The target is a bacterial DUF7660 domain-containing protein: MNSNIHQIEVNTREDFAKFLEMLKNNLEHHPQDWENTTLPDFLDALSRYTEDVQQYYVNTNQHIDADIPNWSVFADIFKGAMLYE

The starting binder is a 122-residue nanobody: DVQLVESGGGLVQAGGSLRLSCAASGFTFSKSYMYWGRQAPGKGREWVSGILRSGGPLAYASSVKGRFTISRDNAKNTLYLQMNNLKPEDTALYYCARMRGSRGFGLSDGYWGQGTQVTVSS

Predicted structure:
């Protein structure tokens, strides 16, 4: 499938709603790609990764300030929580 | 013991192609998120691309997008980087590593190989 939740742009509230649908479908069809597959684990990872997402932007040389919230940053937090140990 | 051994580097003319390999052992490769990084002479480390357990690409640095393709073969415990249309600025030591979660781009759990040198002449 070429619909890749890591490649889409999420700029609006409507984009974010579609992103969440895609994220759910990704879990259903590709659970092997997920570290956090239960609601409690995912919520815990969201909490922890929200603290760390700025370091992700630093590590990947992106000039994004996570303290200026937007739909793209929120989507990045959700994508990070998918993988976050 | 965890080992990552990179190979496939070399000297190539600008516009050329190389395919890098990373042979992994000592851990469950198929359950690991992996990435390629590089370090040019006198520069800091640069994250290049990461890959999901199933082989879908996670992301590419903007400087290589469209030219480089990350892939893996879980049956062979091998990570690959296909590099096309190489430019002199791609000259670097390329290394593979296990990702430590999504915050771990450029951060590993301390295991990476010696790297493989890629030199692109103009």
């Amino acid at each position: 499938m070429n619909s890749n939740i890591h490649q889409i742009e999420v700029n609006t509230r409507e984009d974010f709603a579609k992103f969440l649908e895609m994220l759910k479908n990704n879990l259903e069809h590709h659970p092997q790609d997920w570290e956090n597959t239960t609601l409690p684990d995912f919520l815990d990872a969201l909490s922890r990764y929200t603290e760390d997402v700025q370091q992700y932007y630093v590590n990947t040389n992106q000039h994004i300030d996570a303290d200026i919230p937007n739909w793209s940053v929120f989507a990045d937090i959700f994508k990070g929580a998918m993988l976050y140990e | 013991d965890v080992q990552l051994v990179e190979s496939g580097g070399g000297l190539v003319q600008a516009g050329g192609s190389l395919r890098l390999s990373c042979a992994a052992s000592g851990f469950t490769f198929s359950k690991s998120y992996m990435y390629w990084g590089r370090q040019a002479p006198g520069k800091g480390r640069e994250w290049v691309s990461g890959i999901l357990r199933s082989g879908g690409p996670l992301a590419y640095a903007s400087s290589v997008k469209g030219r480089f393709t990350i892939s893996r073969d879980n049956a062979k415990n091998t990570l690959y980087l296909q590099m096309n249309n190489l430019k002199p600025e791609d000259t670097a030591l390329y290394y593979c590593a296990r990702m430590r979660g999504s915050r771990g781009f450029g951060l590993s759990d301390g295991y990476w190989g010696q790297g493989t040198q890629v030199t692109v002449s103009s």

Residues are numbered sequentially along each chain, not by an antibody scheme. The site includes the target's Asn4, His6 and Gln7, an acidic stretch from Gln32 to Glu35, and a patch around Tyr56, Leu83 and Tyr84. The binder's CDR2 loop meets the first two regions, and CDR3 meets the third.

All structures and outcomes here are computed, not measured. Each mutant is compared with the incumbent, the best design so far.

## Leu58→Thr

Problem: Suppose Leu58→Thr is introduced into the binder's CDR2. What happens to binding?

Solution: It probably weakens greatly. Leucine rests against the target's His6 and Leu83, and the mutant has no reliable bound model. Threonine may be too short and polar to replace it.

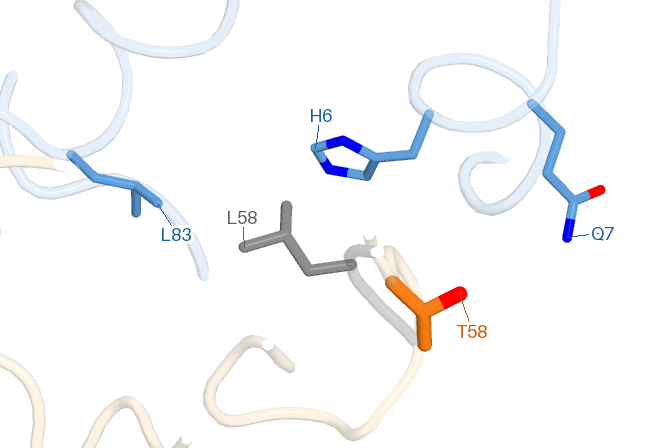
Leu58→Thr, with the old side chain gray, the new one orange, and target His6, Gln7 and Leu83 blue. The close-ups each come from a single predicted structure, whose polar contacts are dashed; the discussion ignores those that don't recur across predictions.

## Ser102→Gly

Problem: Does Ser102→Gly in CDR3 impair binding?

Solution: No, predicted binding stays about level. Serine's contact with target Leu83 goes, as do binder Phe105's contacts with target Tyr56 and Asn59, apparently at little cost. Ties are not carried forward.

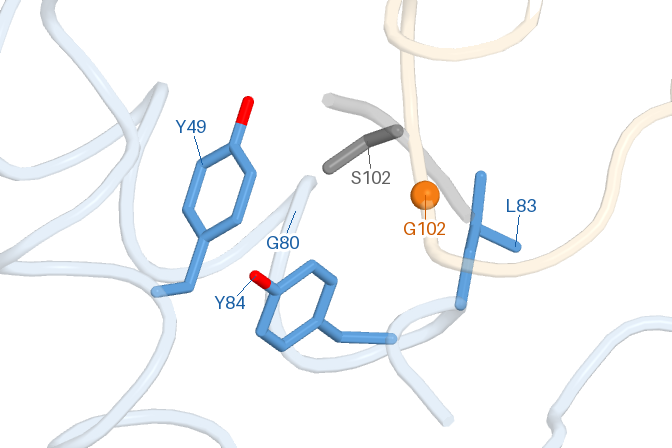
Ser102→Gly beside target Tyr49, Gly80, Leu83 and Tyr84.

## Arg53→Lys

Problem: Is Arg53→Lys in CDR2 a neutral change?

Solution: No, it is predicted to be detrimental. Arginine forms a salt bridge with target Glu35 and hydrogen-bonds to the target backbone at Gln32 and Trp34. Lysine keeps the charge but yields no convincing complex, suggesting that arginine's forked, hydrogen-bonding tip matters.

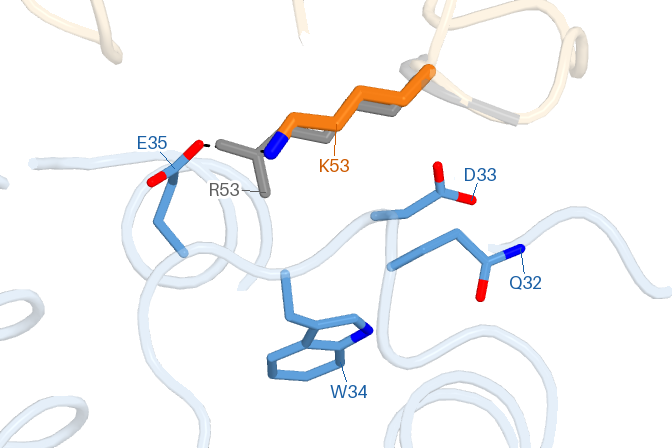
Arg53→Lys beside target Gln32, Asp33, Trp34 and Glu35.

## Gly101→Phe

Problem: Relative to the incumbent, should Gly101→Phe in CDR3 raise or lower binding?

Solution: Most likely neither. Glycine only grazes target Leu83 and Tyr84, whereas phenylalanine lies against both, reaches Tyr56 and adds a backbone hydrogen bond to Glu85. The contacts do not explain why this brings no gain.

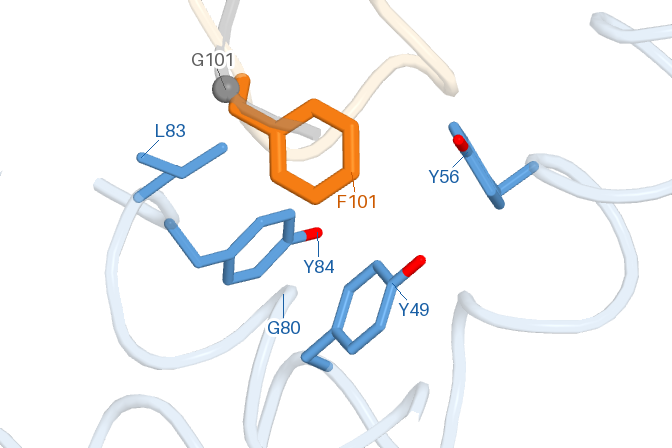
Gly101→Phe beside target Tyr56, Leu83 and Tyr84.

## Arg103→Ile

Problem: What verdict would you give Arg103→Ile in CDR3?

Solution: Neutral; predicted binding is flat. A salt bridge to target Asp52 and a hydrogen bond to Tyr84 give way to nonpolar contact with Leu83. Either the trade is even or those bonds contribute little.

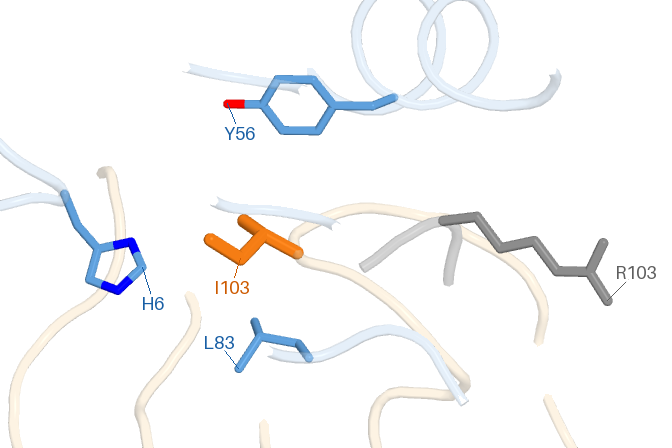
Arg103→Ile near target His6, Tyr56 and Leu83, with the old binder overlaid on the new pose.

## Arg103→Gly

Problem: Suppose the substitution is Arg103→Gly instead. What happens?

Solution: Probably little change at all. Glycine gives up the same bonds and merely brushes target Tyr84, so the arginine side chain seems dispensable in the starting design.

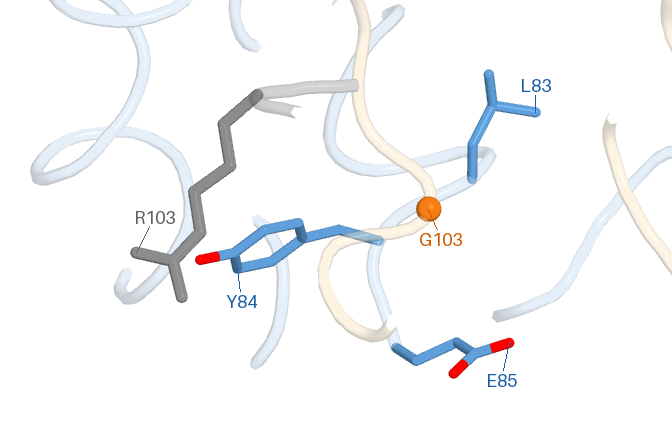
Arg103→Gly near target Leu83, Tyr84 and Glu85, with the old binder overlaid on the new pose.

## Ala59→His

Problem: Does Ala59→His in CDR2 impair binding?

Solution: No, it improves predicted binding, and this mutant becomes the incumbent. Both residues only skim target Gln7, so the benefit may be indirect. Binder Leu52 now meets target His6, while binder Arg103 touches target Tyr56 and forms a salt bridge with Asp76. Binder Phe105 loses its contact with that tyrosine.

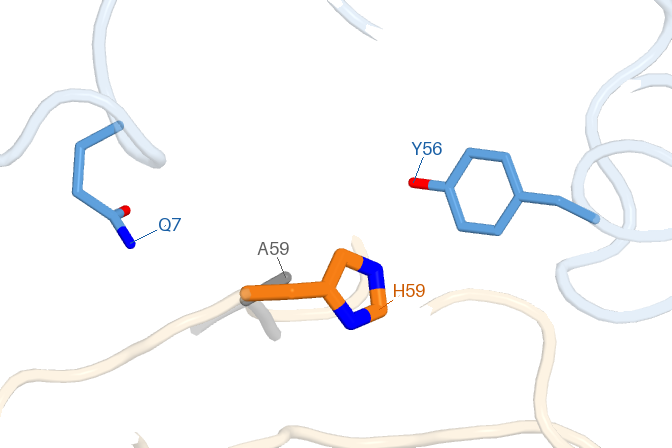
Ala59→His with target Gln7 and Tyr56.

## Leu58→Thr alongside His59

Problem: With His59 in the binder, is Leu58→Thr neutral?

Solution: No, it is predicted to be severely detrimental. Leucine still sits against target His6 and Leu83 in the incumbent, and replacing it again leaves no dependable bound model. The neighbouring histidine does not appear to compensate.

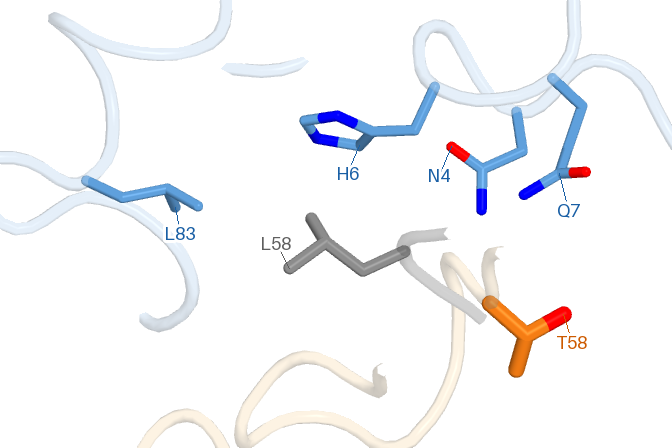
Leu58→Thr overlaid on the earlier pose, near target Asn4, His6, Gln7 and Leu83.

## Ser102→Leu

Problem: Would you expect Ser102→Leu in CDR3 to raise or lower binding?

Solution: Lower it, most likely. The incumbent's serine nestles against target Tyr84, which leucine hardly contacts. Binder Arg103 also loses target Tyr56 and Asp76, though it escapes the like charge of Lys79. Since the starting design tolerates glycine here, bulk may be the trouble.

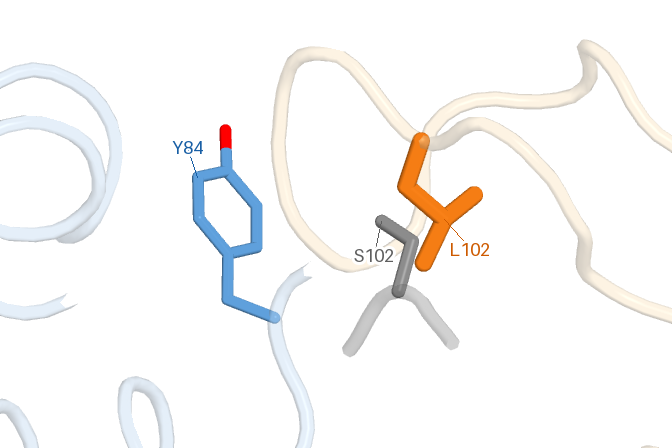
Ser102→Leu near target Tyr84, with the old binder overlaid on the new pose.

## Arg53→Glu

Problem: What is your verdict on Arg53→Glu in CDR2?

Solution: Unfavourable; predicted binding falls sharply. No credible complex emerges. Glutamate puts a negative charge where arginine pairs with target Glu35, close to Asp33, plausibly turning attraction into repulsion.

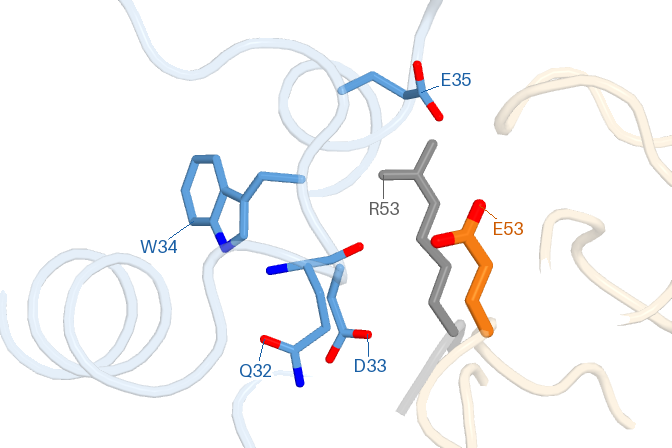
Arg53→Glu beside target Gln32 through Glu35.

## Arg53→Tyr

Problem: Suppose the binder carries Arg53→Tyr. How does binding respond?

Solution: It probably becomes much weaker, and the mutant cannot be placed reliably. Tyrosine is large and can hydrogen-bond, but its uncharged ring cannot reproduce the salt bridge to target Glu35.

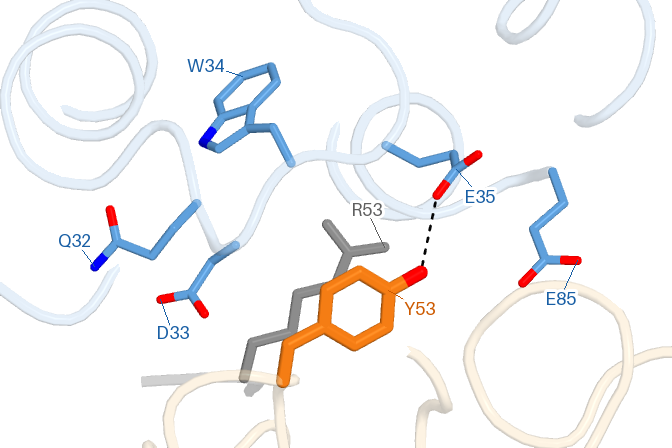
Arg53→Tyr beside target Gln32 through Glu35, and Glu85.

## Arg53→Thr

Problem: Does Arg53→Thr in the binder impair binding?

Solution: Yes, predicted binding is badly impaired, with no trustworthy bound arrangement. Threonine lacks the charge to pair with target Glu35, and presumably the reach for arginine's hydrogen bonds to the target backbone.

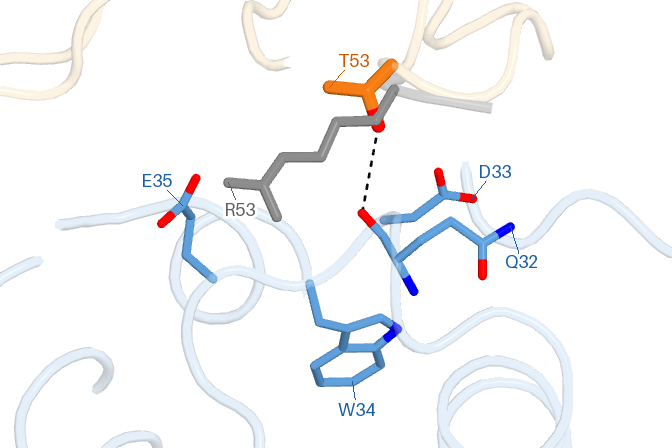
Arg53→Thr beside target Gln32 through Glu35.

## Pro57→Arg

Problem: Is Pro57→Arg in CDR2 neutral for binding?

Solution: No, it is predicted to be highly detrimental. Proline's backbone hydrogen-bonds to target Asn4, while the mutant's placement is uncertain. Arginine could make that bond too, so the loss may involve loop shape, which proline's ring constrains.

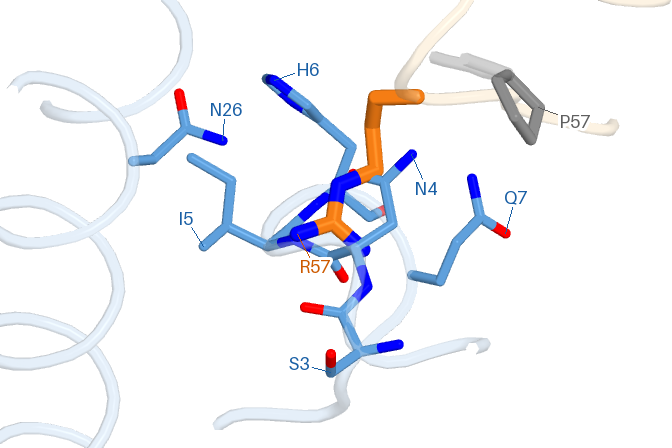
Pro57→Arg overlaid on the earlier pose, near target Ser3 through Gln7, and Asn26.

## Leu58→Asn

Problem: Relative to the incumbent, should Leu58→Asn in CDR2 raise or lower binding?

Solution: Most likely lower it, by a lot. No convincing complex is found. Asparagine is near leucine's size but polar, suggesting that target His6 and Leu83 favour a hydrophobic partner.

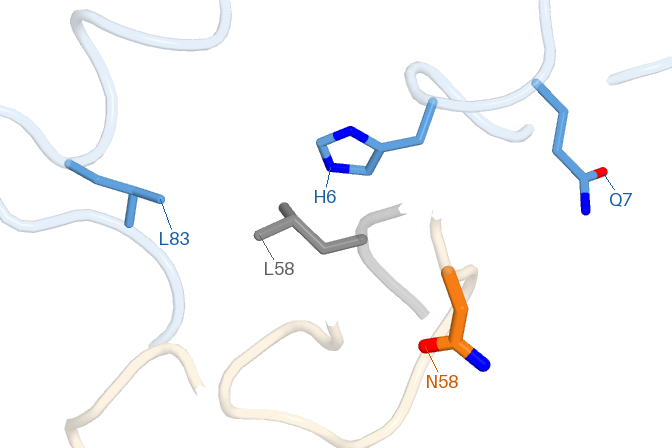
Leu58→Asn beside target His6, Gln7 and Leu83.

## Pro57→His

Problem: How would you judge Pro57→His in CDR2?

Solution: Unfavourable; predicted binding drops steeply. Without a reliable model, the fate of the bond to target Asn4 is unknown. Histidine and arginine faring alike points toward the loss of proline's rigidity.

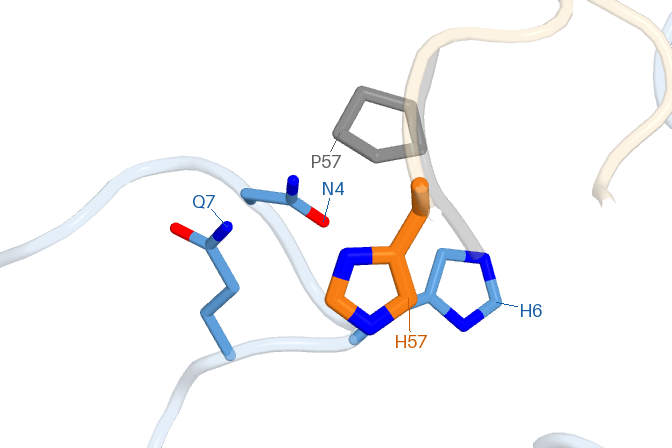
Pro57→His beside target Asn4, His6 and Gln7.

## Gly56→Leu

Problem: Suppose Gly56→Leu is introduced into CDR2. What happens to binding?

Solution: It likely improves greatly, making this mutant the incumbent. Glycine scarcely reaches target Asn4, whereas leucine settles against His30, plausibly burying more surface. Binder Tyr33 and Trp47 gain hydrogen bonds to target Glu35 and Asn61, respectively, which may also help. Binder Leu52 takes over from Leu58 against target Leu83, and binder Arg103 lets go of target Tyr56 and Asp76.

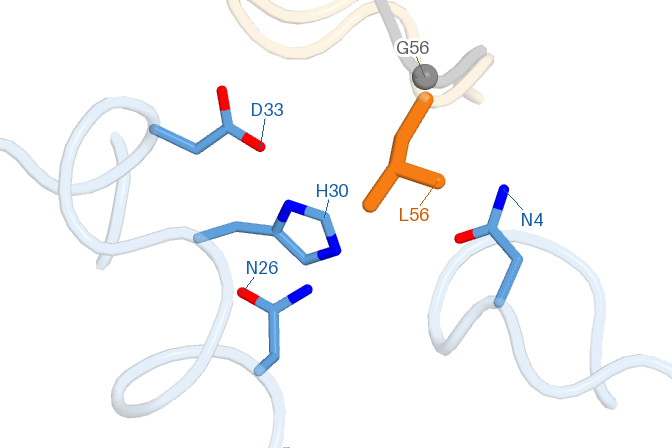
Gly56→Leu beside target Asn4, Asn26, His30 and Asp33.

## What the target wants

The best design carries Ala59→His and Gly56→Leu: DVQLVESGGGLVQAGGSLRLSCAASGFTFSKSYMYWGRQAPGKGREWVSGILRSGLPLHYASSVKGRFTISRDNAKNTLYLQMNNLKPEDTALYYCARMRGSRGFGLSDGYWGQGTQVTVSS

It is predicted to bind far better than the start, with moderate confidence in the modelled interface.

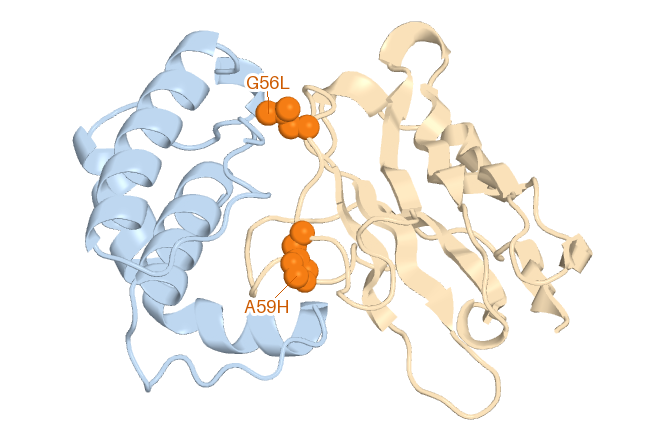
The final complex, with the target pale blue, the binder pale orange, and binder Leu56 and His59 as orange spheres.

The predictions favour an interface anchored by the binder's CDR2: arginine at 53 for target Glu35 and the nearby backbone, proline at 57, probably for loop shape, and hydrophobic leucines at 56 and 58 against target His30 and His6. Histidine at 59 also helps, and in the final model it rests on target Gln62.

CDR3 looks more forgiving, although no substitution tried at 101, 102 or 103 brings a gain. The changes to avoid, by these predictions, are bulk at binder position 102, polar residues at 58, and replacing Pro57 or Arg53, even when a lysine preserves the arginine's charge.